User: What surface of the target does this binder cover?

Expert: The 91-residue minibinder lies across several helices and nearby loops of a bacterial transcriptional activator domain-containing protein from Micropruina glycogenica, a surface mixing charged and hydrophobic side chains. However plausible they look, the structures and binding effects here are computed, not measured.

User: The target sequence is: MRWNPYLSSLYHSACALAEAEACYTGEVLEGEALQGEQFADQAALREECRAVHLVVLRRLVEGHAGAGNTDEALRHGLRLLRVDPYDEPTHLVLVGRLAAARRHGEALRHYRLYTARMRDLGIEPAGFPGPASPPSPS

The starting binder is: SADERFLDLLADVFRDYGIERRPNPRRLRRRLRRLRRRKSPAAIYRAVNYLAWAFRNGYSEDRARRVFRAWGFSDDDIDFLFALFRYFRRR

Each step changes the working design, the best binder so far. What does phenylalanine 88 to leucine do?

Expert: The binder's Phe88, in helix 5, has no lasting target contact. Predicted affinity is about the same. Leucine makes none either, and although binder Pro41 loses contact with target Glu48, the working design stands.

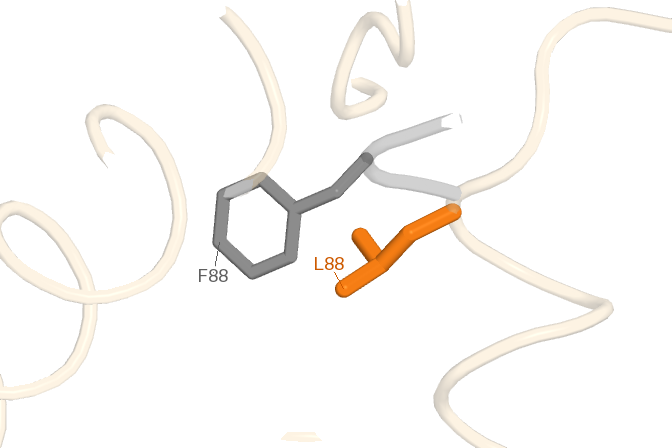
Phenylalanine 88 to leucine, old binder overlaid on the new pose, with the old side chain gray, the new orange and no target residue (blue in close-ups) near enough to draw. Each close-up shows one of several predicted models, with close polar atoms joined by dashes; some don't hold up in repeat predictions, and the text doesn't count them.

User: And phenylalanine 85 to methionine?

Expert: Phe85, in the same helix, also lacks a steady partner on the target. Computed binding holds level. Methionine, another hydrophobic residue, adds no contact and is not kept.

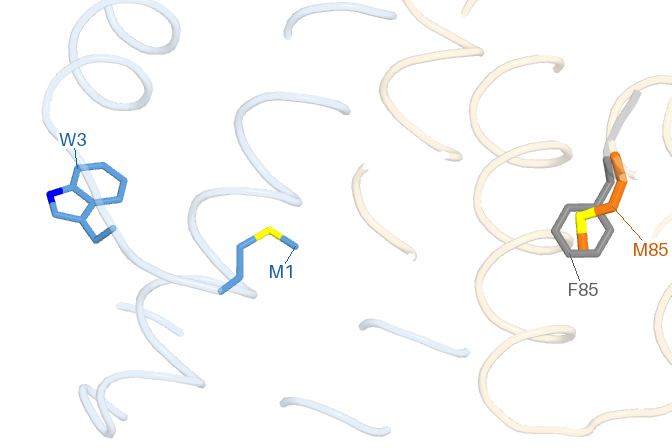
Phenylalanine 85 to methionine, with target Met1 and Trp3.

User: What about serine 40 to histidine, arginine 46 to isoleucine and tryptophan 71 to methionine together?

Expert: Loop residue Ser40 grazes target Glu47, Arg46 in helix 3 forms a salt bridge with target Asp84, and Trp71 in helix 4 brushes target Tyr86 and Leu121. The trio is strongly disfavored by the calculation and dropped. No reliable pose emerges. Losing the salt bridge may matter, but no single change can be blamed.

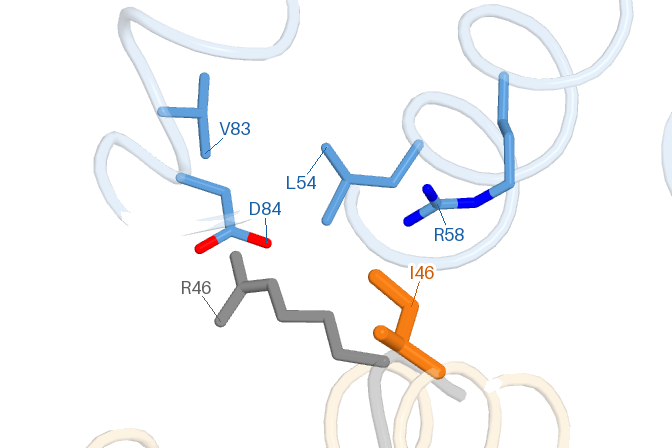
Arginine 46 to isoleucine, overlaid on the earlier pose, with target Leu54, Arg58, Val83 and Asp84.

User: Phenylalanine 6 to histidine?

Expert: Phe6, in helix 1, makes no consistent target contact. The calculation is indifferent. Histidine finds no partner, binder Tyr45 stops packing against target Arg58, and Phe6 stays.

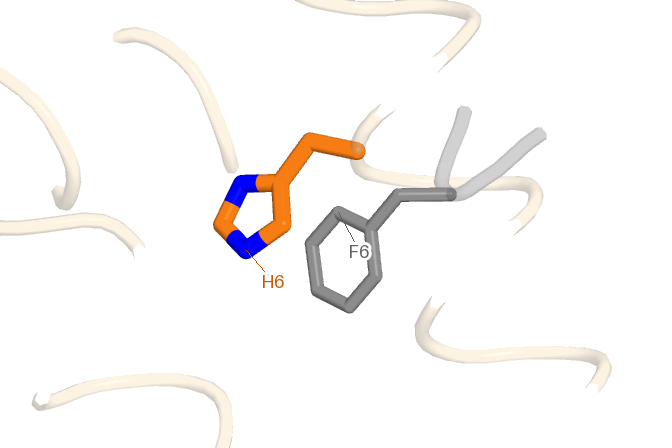
Phenylalanine 6 to histidine, old binder overlaid on the new pose, with no target residue in range.

User: How does tryptophan 53 to valine fare?

Expert: Trp53, in helix 3, rests against target Glu88, Pro89 and Leu92. The change is predicted to destabilize the complex severely. The binder has no dependable placement, probably because valine is too small to cover that patch. Tryptophan stays.

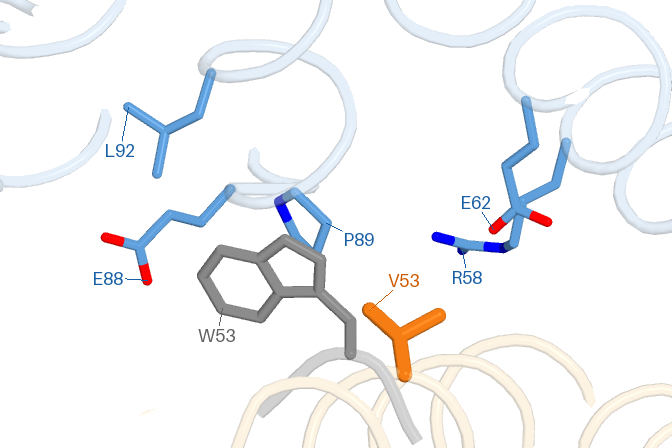
Tryptophan 53 to valine, with target Glu88, Pro89 and Leu92.

User: Next come aspartate 12 to serine, proline 41 to tyrosine and aspartate 75 to glutamate.

Expert: Pro41, in helix 3, lies against target Glu47 and Glu48, while Asp12 in helix 1 and Asp75 in helix 5 have no steady contacts. Predicted affinity increases, and all three enter the working design. The pose shifts: Ser12 gains a backbone hydrogen bond with target Arg59, and Tyr41 packs against both glutamates, adding a backbone hydrogen bond with Glu47. Glu75 finds no partner. The new bonds may explain the gain, though no change is isolated.

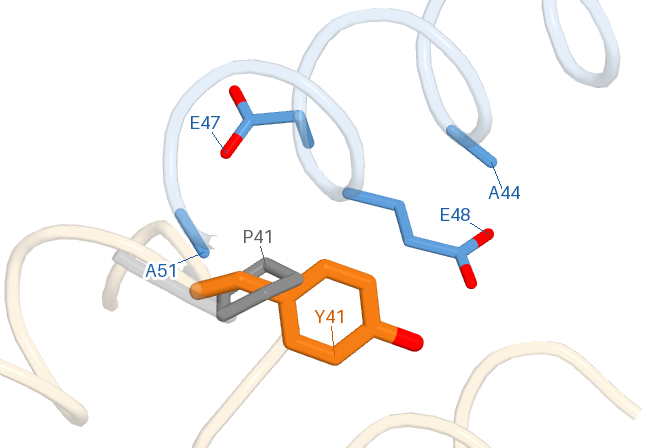
Proline 41 to tyrosine, with target Ala44, Glu47, Glu48 and Ala51.

User: What happens with valine 67 to aspartate?

Expert: Val67, in helix 4, meets target Ile123. Computed binding goes down sharply, so valine remains. The pose becomes uncertain, plausibly because a charge against a hydrophobic side chain gives up water without compensation.

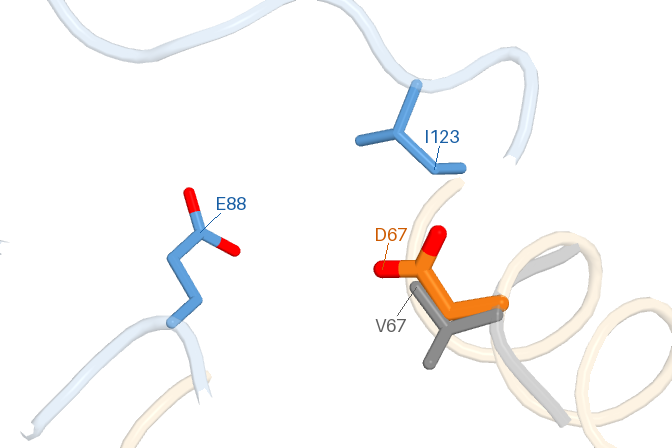
Valine 67 to aspartate, overlaid on the earlier pose, with target Glu88 and Ile123.

User: And aspartate 16 to asparagine?

Expert: Asp16, in helix 1, forms a salt bridge with target Arg59. Predicted affinity decreases, and aspartate is retained. Asparagine only skims the arginine. Since the two are similar in size, the missing charge is the likely cause.

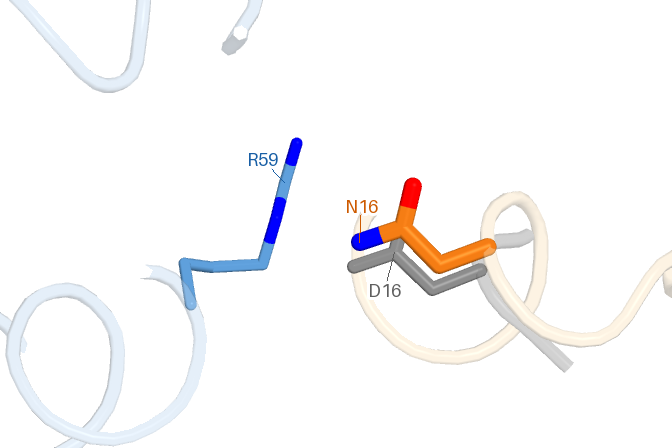
Aspartate 16 to asparagine, with target Arg59.

User: Tyrosine 45 to methionine?

Expert: Tyr45, in helix 3, packs against target Leu54, Val55 and Arg58, and hydrogen-bonds to that arginine. Computed binding hardly moves, so tyrosine stays. Methionine keeps only Val55, but binder Phe6 and Ala42 now reach target Ala51 and Arg50 respectively, perhaps compensating.

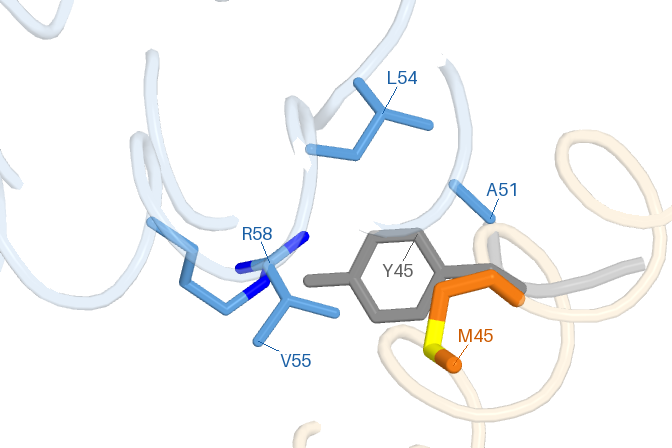
Tyrosine 45 to methionine, with target Ala51, Leu54, Val55 and Arg58.

User: What about tyrosine 17 to phenylalanine?

Expert: Tyr17, in helix 1, lightly touches target Arg58 and Glu62. Predicted affinity is essentially unchanged, and the change is not adopted. Phenylalanine makes no steady contact, suggesting the hydroxyl contributes little.

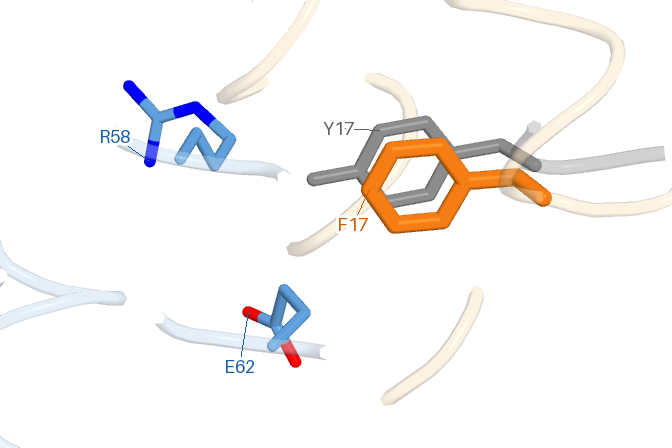
Tyrosine 17 to phenylalanine, with target Arg58 and Glu62.

User: And tyrosine 45 to leucine?

Expert: This replaces the same ring on target Leu54, Val55 and Arg58. The calculation has no real preference, and Tyr45 remains. Leucine contacts target Ala51, Leu54 and Val55, and binder Phe6 also reaches Ala51, while binder Asn49 loses its hydrogen bond to target Arg58. With methionine tolerated too, hydrophobic packing seems sufficient here.

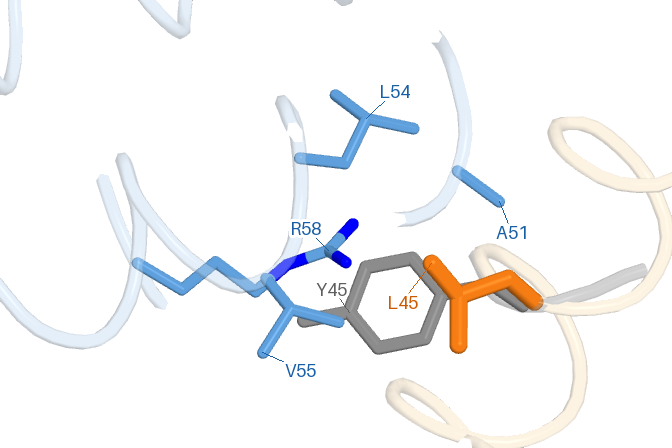
Tyrosine 45 to leucine, with target Ala51, Leu54, Val55 and Arg58.

User: What does tryptophan 53 to lysine do?

Expert: Trp53 still covers target Glu88, Pro89 and Leu92. Predicted affinity decreases steeply, and the change is discarded. No convincing pose forms, although lysine could in principle pair with the glutamate. Like valine, it lacks the broad, flat ring this patch appears to need.

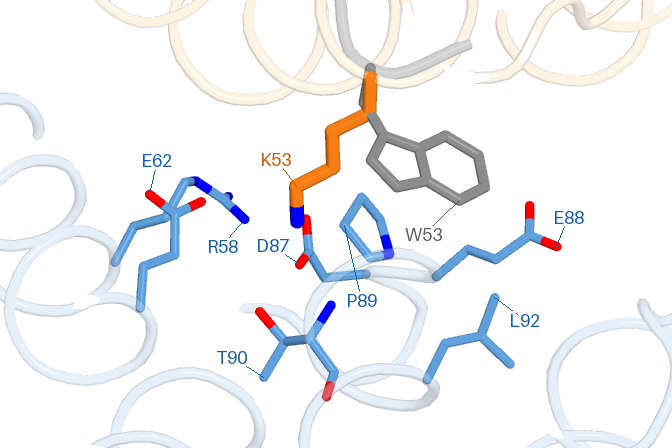
Tryptophan 53 to lysine, overlaid on the earlier pose, with target Glu88, Pro89 and Leu92.

User: Lysine 39 to glutamine?

Expert: Lys39 sits in a binder loop with no regular target contact. The change is favored by the calculation and joins the working design. Glutamine has no partner either, so contacts do not explain the gain.

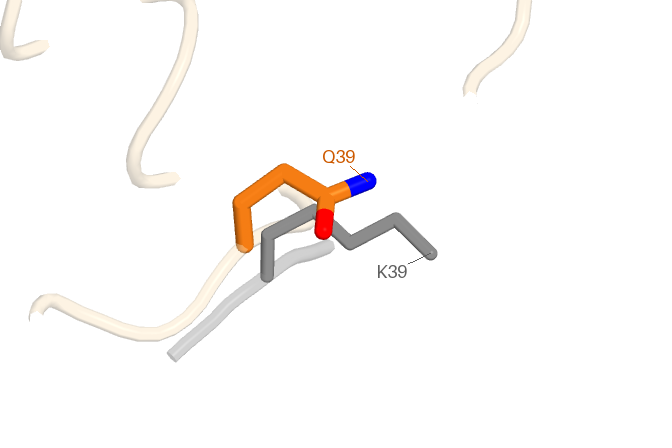
Lysine 39 to glutamine, with no target residue close enough to draw.

User: How about phenylalanine 85 to glutamate?

Expert: Phe85 still has no lasting hold on the target. Computed binding goes down, so phenylalanine stays. Glutamate makes no contact either. Since methionine is tolerated, a hydrophobic residue here may support the binder's own fold.

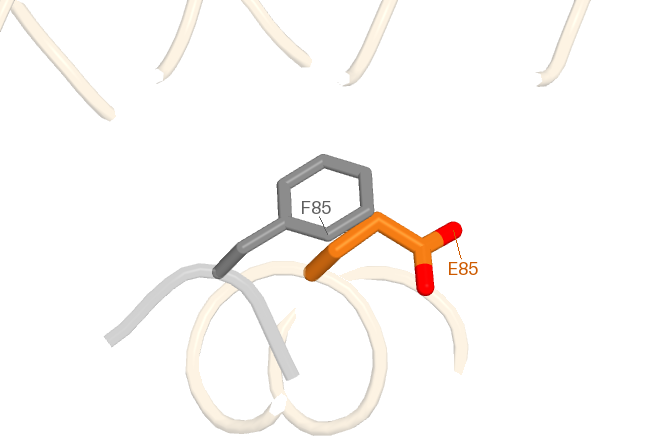
Phenylalanine 85 to glutamate, with no target residue nearby.

User: And arginine 31 to isoleucine?

Expert: Arg31, in helix 2, does not steadily engage the target. The change is predicted to stabilize the complex and is carried forward. Nor does isoleucine engage it, leaving the benefit unexplained by contacts.

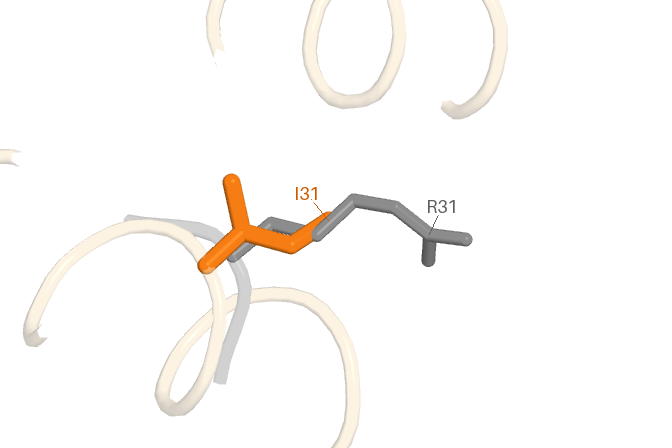
Arginine 31 to isoleucine, with no target residue in range.

User: What of serine 12 to aspartate, arginine 36 to leucine and glycine 58 to proline?

Expert: Ser12 hydrogen-bonds to target Arg59, Arg36 in helix 2 forms a salt bridge with target Glu47, and the binder's loop residue Gly58 has no steady contact. Predicted affinity decreases greatly, and none is kept. The pose shifts, Asp12 only grazes Arg59, and Leu36 and Pro58 have no partners. Binder Val13 and Trp71 lose target Val55 and Leu121 respectively, though binder Tyr17 gains a hydrogen bond to target Glu62. Lost polar bonds or a stiffened loop could each contribute.

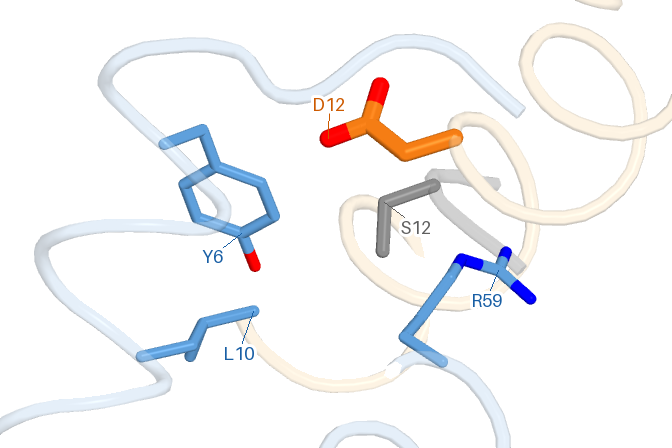
Serine 12 to aspartate, with target Tyr6, Leu10 and Arg59.

User: Tryptophan 71 to phenylalanine?

Expert: Trp71 leans on target Leu121. Computed binding stays about level, and tryptophan is retained. Phenylalanine contacts both Leu121 and target Tyr86, so a smaller ring seems adequate.

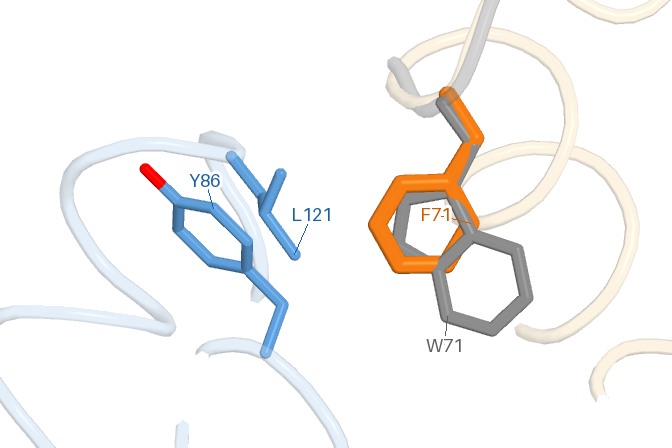
Tryptophan 71 to phenylalanine, with target Tyr86 and Leu121.

User: And phenylalanine 6 to isoleucine, leucine 9 to glutamate and arginine 15 to glutamine?

Expert: All lie in helix 1. Phe6 brushes target Ala51, Leu9 packs against target Val52 and Val55, and Arg15 has no steady contact. The set is heavily disfavored by the calculation and dropped. Ile6 still brushes Ala51, and Gln15 has no partner. Glu9 keeps Val55 and gains a salt bridge with target Arg59, but loses Val52. Binder Arg5 gains packing with target Glu48, while binder Ser12, Val13 and Arg36 lose contacts with target Arg59, Val55 and Glu47 respectively. A charge on the valine patch is a plausible cause, but is not tested alone.

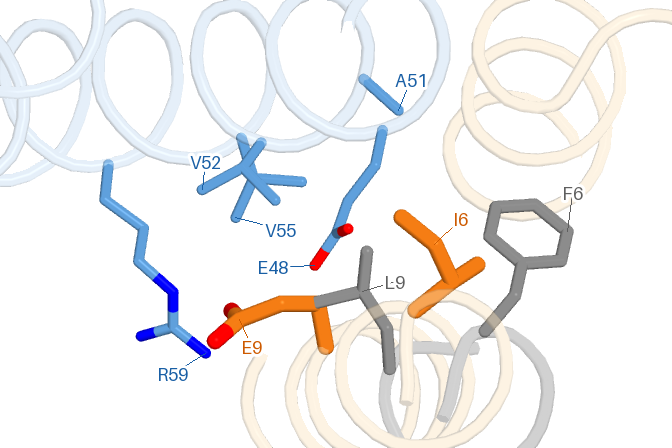
Leucine 9 to glutamate and phenylalanine 6 to isoleucine, with target Ala51, Val52, Val55 and Arg59.

User: Which design is best overall?

Expert: The working design with Ser12, Ile31, Gln39, Tyr41 and Glu75. Its predicted affinity is far above the starting binder's, and its interface is confidently modelled. Its sequence is: SADERFLDLLASVFRDYGIERRPNPRRLRRILRRLRRRQSYAAIYRAVNYLAWAFRNGYSEDRARRVFRAWGFSEDDIDFLFALFRYFRRR

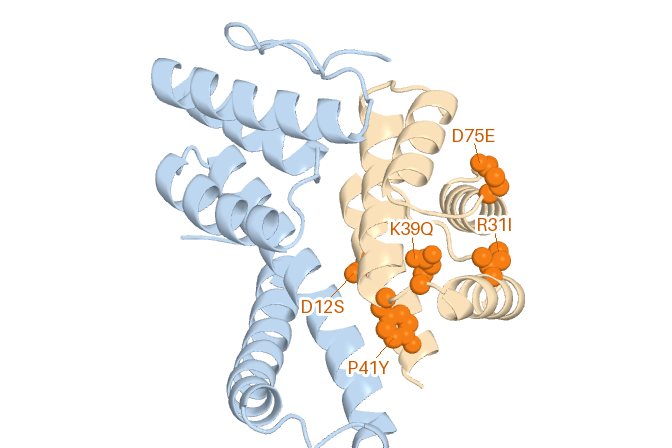
The final complex, target pale blue and binder pale orange, with side chains that differ from the start as orange spheres.

User: What does this target want from a binder?

Expert: The predictions favor a large aromatic ring at binder position 53, over target Glu88, Pro89 and Leu92, a hydrophobic residue at 67 against target Ile123, and a negative charge at 16 facing target Arg59. Tyrosine, methionine or leucine serves at 45, beside target Val55, and tryptophan or phenylalanine at 71, on target Leu121.

Binder Leu9 on the target's valines, Ser12 at target Arg59, Tyr41 and Arg36 at target Glu47, and Arg46 at target Asp84 also look worth keeping, though they are tested only in combinations. Binder Gln39 and Ile31 are favored without steady contacts.

The predictions argue against small or charged replacements for binder Trp53, neutralizing Asp16, and acidic residues at binder positions 67, 85 and probably 9, even where a new salt bridge forms.